Target, bacterial large ribosomal subunit protein uL5: MTRLENIYREKVVPVLQKEFNYDSSMQVPGIVKVSLNIGLGAASQNNKLMEEALKELTVIAGQKAVVTRAKKSIASFKLREGMPIGCRVTLRKERMWDFLDKLINFALPRVRDFRGVPDRGFDGRGNFTLGIKEHAIFPEMEADRVENPKGMNITIVTTATTDKEGKLLLDQLGMPFRK

Starting minibinder, 66 residues: DDAEVEYLMDQLAKAYAAGKLEEAKEYIQELMQYLQRNFIDDDELWDLVDYMQSMIEEEEEEDDDD

A model of the two together, with the target as the first chain:
Amino acid sequence: MTRLENIYREKVVPVLQKEFNYDSSMQVPGIVKVSLNIGLGAASQNNKLMEEALKELTVIAGQKAVVTRAKKSIASFKLREGMPIGCRVTLRKERMWDFLDKLINFALPRVRDFRGVPDRGFDGRGNFTLGIKEHAIFPEMEADRVENPKGMNITIVTTATTDKEGKLLLDQLGMPFRK
Amino acid sequence: DDAEVEYLMDQLAKAYAAGKLEEAKEYIQELMQYLQRNFIDDDELWDLVDYMQSMIEEEEEEDDDD
């Protein structure tokens, strides 16, 4: 059991159960998956940059990333259905907990002028999306020599039914929400 | 399929085509919030949004050379 999963079971679950008065332990919110997505913009047309992004995302996630492709054509963005547009990886279970621990405790503190994670990323059902501007904040990336900074969206899917539950869940796991 | 997604996508595309980057940024934020509320598990929509966001950010960087 990873460090963060142990914290969830021993500390976070009791806090959630007390705060929300759940009738069953099955009602206590948990984390289902974490999805990492890199959109490459114009660079998606460069096979070398796409391959670089795939390798970097794979190292960051600890699991092989896949190429993402356009679902729709959008002329103003010069996009045709089927074109490569970025890469994605979905993490579950042990790899998910390892990544969350790394994100919260090692990557987020490295964000320049970090003032906390805004809580506006909740979807009304306790799921949360976080955008980062540079993947170089992850310790696997050598920040001194990152030639092609890449943004990343990190989506945390939970079993919570409200944002209040989802926020307390993530806050108790150590997510550094603003204020 | 979803009328609000189609509306926001259309407005985003029009703003971006017109070079109105601040307006495009507002529409993509609205679209992201709508997807977060209704389609958080729709990986294909999020892939598309992430691409468009990257394109908008690239255009801003080119304009900031002044």

The site on uL5 centers on strands carrying N37, G39, T68, I85, R88, T129, N153 and T155. Neighboring target loops and helices add the hydrophobic I74, F77 and L79, the basic K71 and K72, and a partly charged stretch from R120 to R125. All structures and binding changes here are computed predictions, not measurements. Each candidate is compared with the parent sequence, the best design up to that point.

Y16->F, in binder helix 1, leaves predicted binding unchanged. The mutation removes a hydroxyl and keeps the ring. Neither version can be placed reliably on the target, so there are no contacts to interpret.

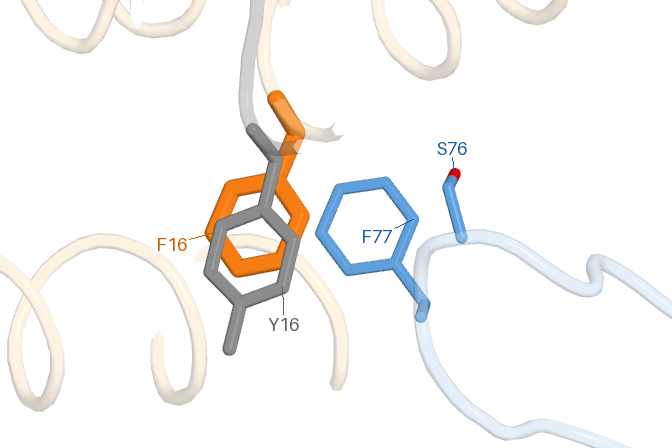
Y16->F, with the old side chain in gray, the new one in orange and target S76 and F77 in blue. In every panel, a dashed line is a polar contact in that particular model; the text goes by what most predictions agree on, which may be fewer bonds.

D50->V, in helix 3, is strongly favored by the calculation. The binder previously had no dependable placement, and now V50 rests against target N37 and N153. Burying a carboxylate is costly, so a small nonpolar side chain probably lets the helix settle onto these uncharged strand residues. This candidate becomes the parent sequence.

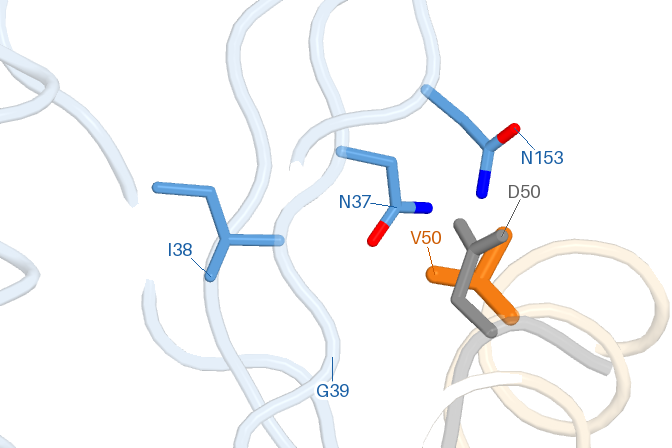
D50->V with target N37, I38, G39 and N153.

F39->R, in the loop before helix 3, makes no appreciable difference to predicted binding. F39 has no consistent partner, whereas R39 lies near target R125, another positive charge, and binder I40 leaves target V157. Any repulsion appears to be tolerated, but the mutation is not kept.

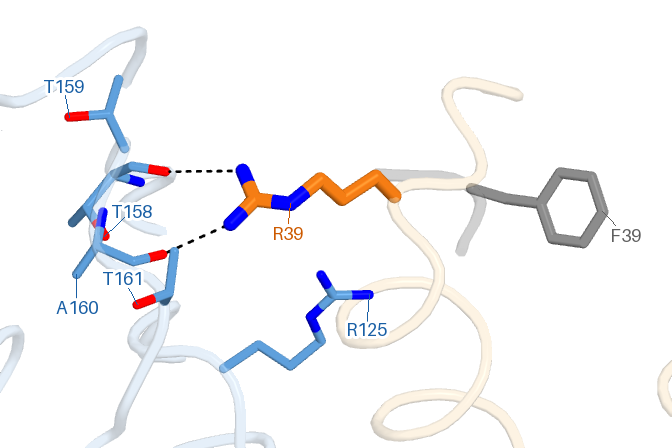
F39->R, with the old binder overlaid on the new pose, near target R125 and T158 to T161.

With D47->T in helix 3, predicted binding stays about level. Threonine retains the hydrogen bond to target N37 and contact with T68, trading the salt bridge to R88 for packing against I85 and G86. Binder D43 also loses its bridge to target R88, while binder Q36 gains a bond to the target R120 backbone. Gains and losses may cancel, and D47 stays.

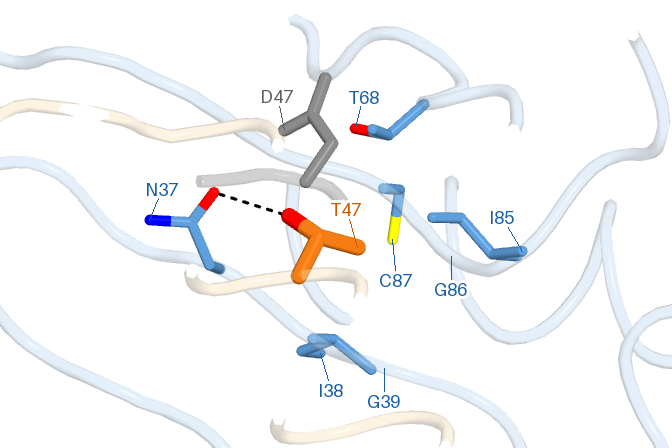
D47->T with target N37, T68, I85 and G86.

The calculation is indifferent to E57->R, further along helix 3. Reversing the charge removes a salt bridge to target K133, and the arginine only grazes target I132 and G151. Binder Q53 also loses its hydrogen bond to target N153. Neither interaction seems essential, and the parent sequence stands.

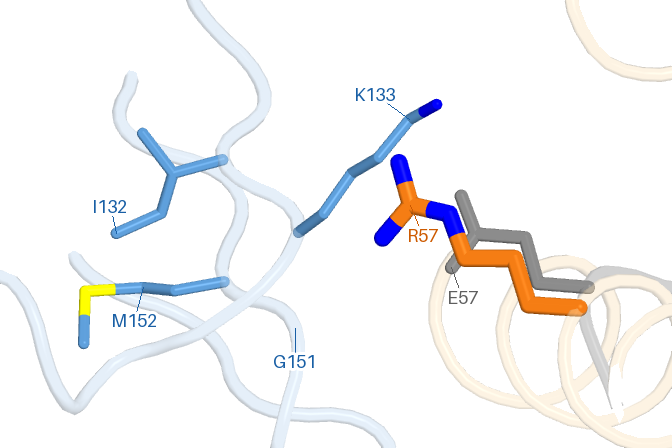
E57->R with target I132, K133, G151 and M152.

Y51->W, M52->V and Q53->T, together in helix 3, reduce predicted binding. W51 adds a hydrogen bond to the target G41 backbone and contact with F77. The shorter V52 keeps target F77 but no longer reaches I74, and T53 gives up the bond to target N153. Lost reach, or adjacent beta-branched residues in a helix, could be responsible, though this candidate cannot separate the mutations. The set is dropped.

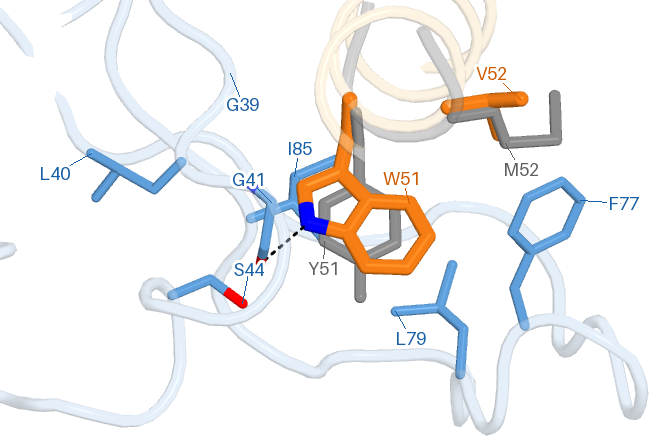
Y51->W and M52->V with target G41, S44, F77, L79 and I85.

Q36->E and R37->E in helix 2, combined with V50->A in helix 3, are disfavored by the calculation. Position 36 loses its hydrogen bond to target T129, position 37 lets go of target R125, and alanine scarcely reaches the strand surface that valine covered. Both the new negative charges near target D123 and the thinner packing are plausible causes. None of these mutations is kept.

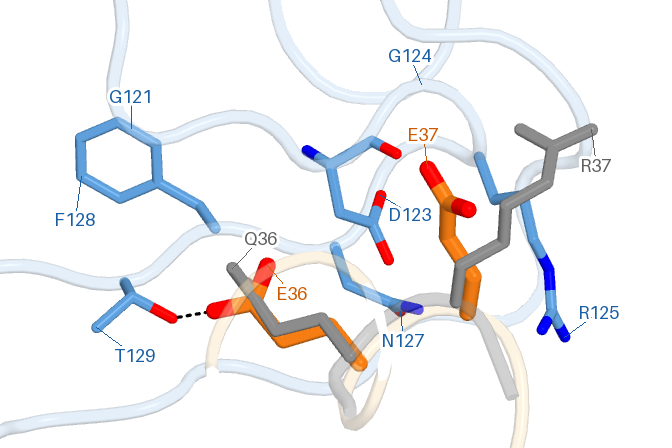
Q36->E and R37->E with target D123, R125, N127 and T129.

S54->H, in helix 3, lowers predicted binding. Serine sits against target G39 and hydrogen bonds to the G41 backbone. Histidine bonds to the G39 backbone instead and touches L40, while binder E58 loses contact with target G41. The ring is probably too bulky for such a close approach to the target main chain, and S54 remains.

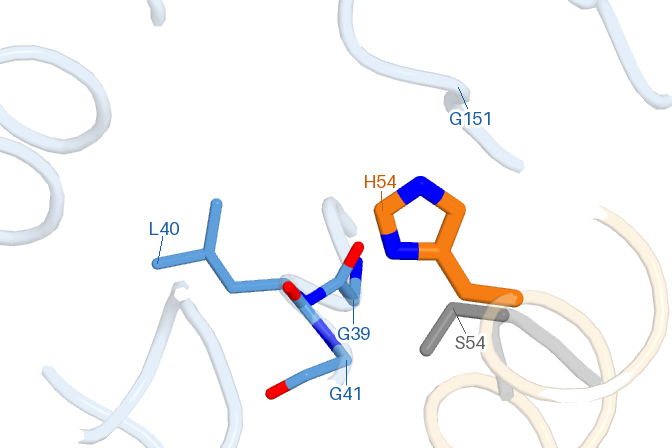
S54->H with target G39, L40, G41 and G151.

For D47->F in helix 3, predicted binding is reduced. The ring lies across target S35, L36, N37, T68 and R88, but cannot make aspartate's hydrogen bond or salt bridge. The binder shifts, gaining salt bridges to target K72 and R92 and losing hydrogen bonds to target T129 and R125. Since threonine is tolerated here, bulk or lost hydrogen bonding is a likelier cause than lost charge. The candidate is set aside.

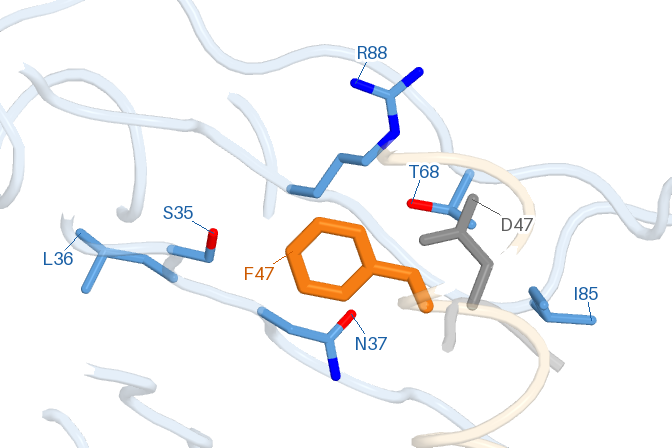
D47->F with target S35, L36, N37, T68 and R88.

E57->I, in helix 3, has essentially no effect on predicted binding. The salt bridge to target K133 disappears and isoleucine finds no lasting partner. As with arginine, this suggests the bridge contributes little. The parent sequence keeps E57.

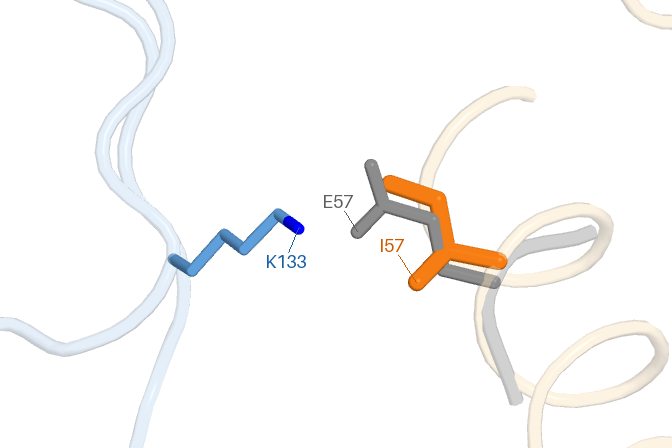
E57->I with target K133.

D47->Q, in helix 3, is neither favored nor disfavored. Glutamine gives up the bridge to target R88 and the bond to N37, but hydrogen bonds to target T68 and the I38 backbone and packs along I85 to C87. Binder M52 slips away from target I74. Position 47 seems to accept several polar arrangements, and aspartate is retained.

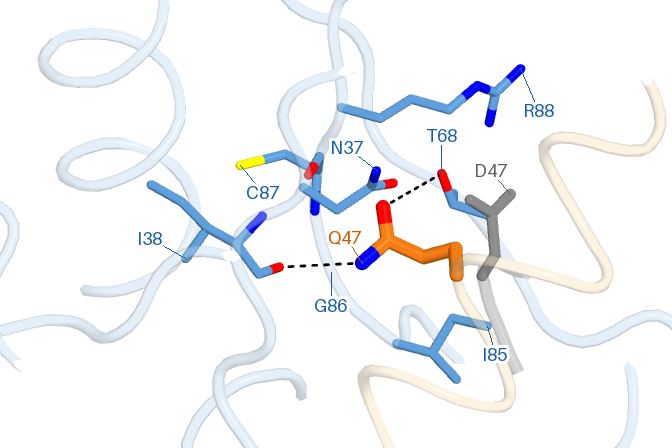
D47->Q with target N37, I38, T68 and I85 to R88.

Y51->W, on its own in helix 3, improves predicted binding. Tryptophan preserves tyrosine's contacts with target G41, L79 and I85, extends to F77 and hydrogen bonds to the G41 backbone. The larger ring and its NH apparently suit a hydrophobic patch edged by exposed main chain, outweighing the lost backbone bond from binder R37 to target R125. This also points to M52->V, Q53->T or both as the liability in the earlier combination. W51 joins V50 in the parent sequence.

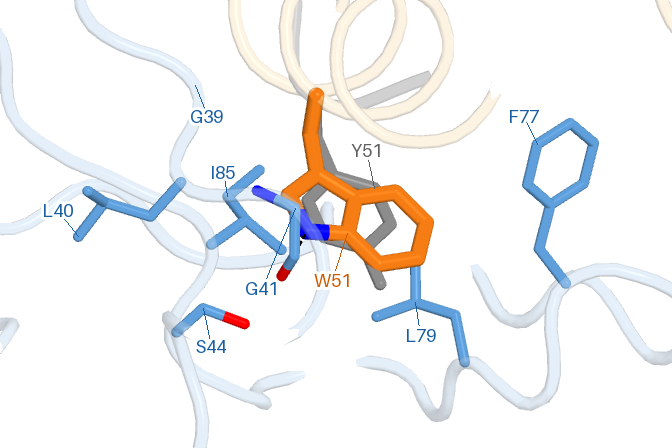
Y51->W with target G41, S44, F77, L79 and I85.

A13->V, Q36->E and E44->Q, in helices 1, 2 and 3 respectively, sharply reduce predicted binding. V13 touches target I74 but loses alanine's backbone hydrogen bond to target S76. E36 keeps its contacts with target D123 and T129 while losing the bond to the G121 backbone. Q44 meets target K71 as glutamate did, though without the complementary charge, and binder W46 leaves target T129. Crowding at position 13 or an acid beside target D123 could contribute, but no single cause is isolated. The parent sequence stays.

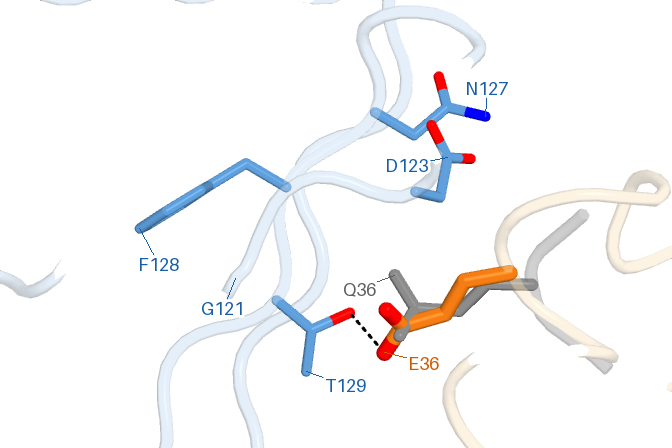
Q36->E with target G121, D123, N127 and T129.

K25->H in helix 2, with W46->F and M52->Q in helix 3, is heavily disfavored by the calculation. Position 25 has no stable contact in either form. F46 only brushes target N37 and T129, where tryptophan packed, and Q52 keeps target F77 but loses I74. Binder A13 and Y16 also lose their hold on target S76, and Y16 on F77. Poorer hydrophobic packing at 46 and 52 is a reasonable explanation, although their shares are unknown. The mutations are discarded.

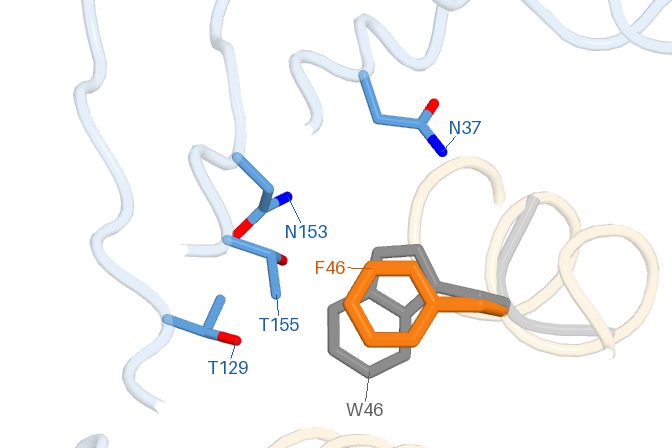
W46->F with target N37, T129, N153 and T155.

After Q33->H in helix 2, predicted binding is about the same. Glutamine's hydrogen bond to the target F122 backbone gives way to a glancing contact with R120. That bond appears dispensable, and the parent sequence is unaltered.

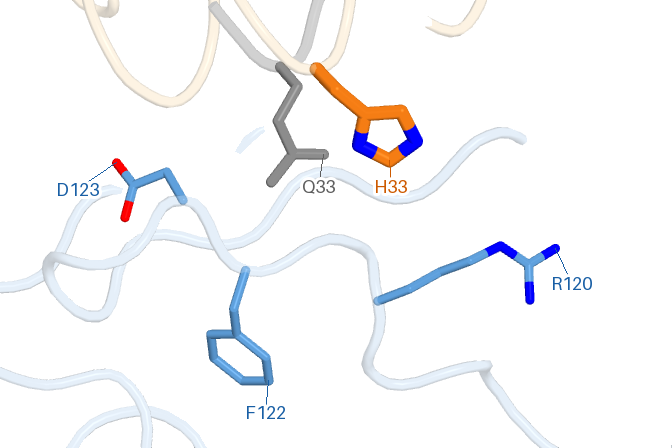
Q33->H with target R120, F122 and D123.

Q33->H and Q36->L in helix 2, plus F39->R in the following loop, are favored by the calculation. H33 trades the bond to the target F122 backbone for one to the R120 backbone and lies against F122 and D123. L36 gives up hydrogen bonds to target G121 and T129, keeps D123 and reaches T155. R39 packs alongside target R125 despite their shared charge. Binder Q29 and R37 gain hydrogen bonds to this same target stretch, while binder D43, W46 and Q53 lose interactions with the strands. A closer fit of helix 2 may explain the gain. Q33->H and F39->R were each neutral alone, but Q36->L is untested alone, so the credit belongs to the combination, and all three are carried forward.

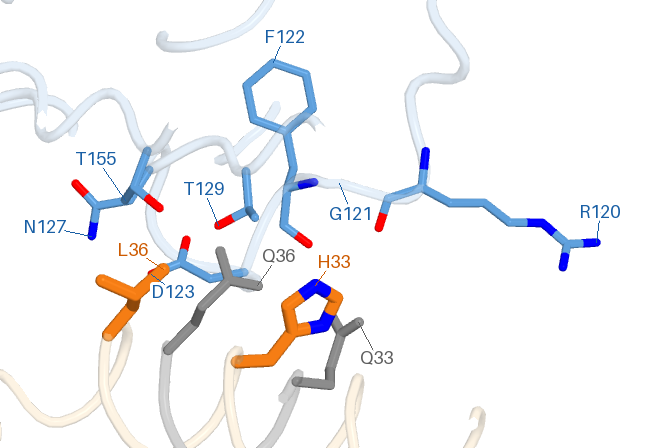
Q36->L and Q33->H with target R120, F122, D123, T129 and T155.

The best design overall carries Q33->H, Q36->L, F39->R, D50->V and Y51->W. Its predicted binding is greatly improved over the start, and its interface is modelled with confidence.

Final sequence: DDAEVEYLMDQLAKAYAAGKLEEAKEYIQELMHYLLRNRIDDDELWDLVVWMQSMIEEEEEEDDDD

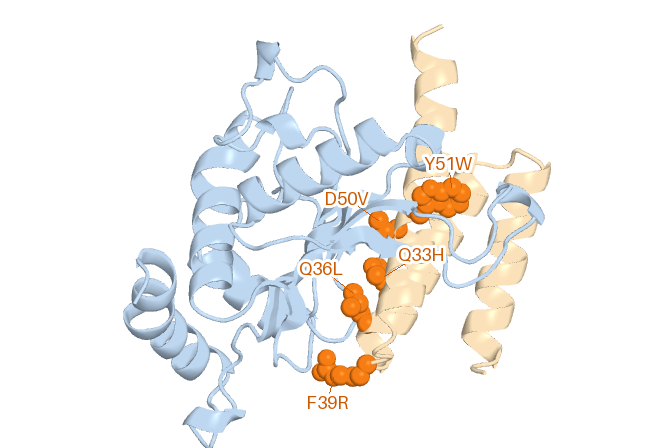
The final complex, with the target in pale blue, the binder in pale orange and side chains that differ from the start as orange spheres.

Against uL5, the predictions favor a binder that lays helix 3 across the strands and the adjacent hydrophobic patch. The clearest preferences are valine at 50, against target N37 and N153, and tryptophan at 51, among target F77, L79 and I85 with a bond to the G41 backbone. Around these, they favor a small serine at 54 and a hydrogen-bonding side chain at 47, where D, T and Q perform alike. Evidence from combined mutations supports keeping binder A13, R37, W46 and M52, and using H33, L36 and R39 together beside target R120 to R125. Binder position 57 tolerates acidic, basic and nonpolar residues. The predictions argue against aspartate at 50 and bulky rings at 47 or 54, and, less certainly, against acids at 36 and 37 near target D123 or beta-branched residues at 52 and 53.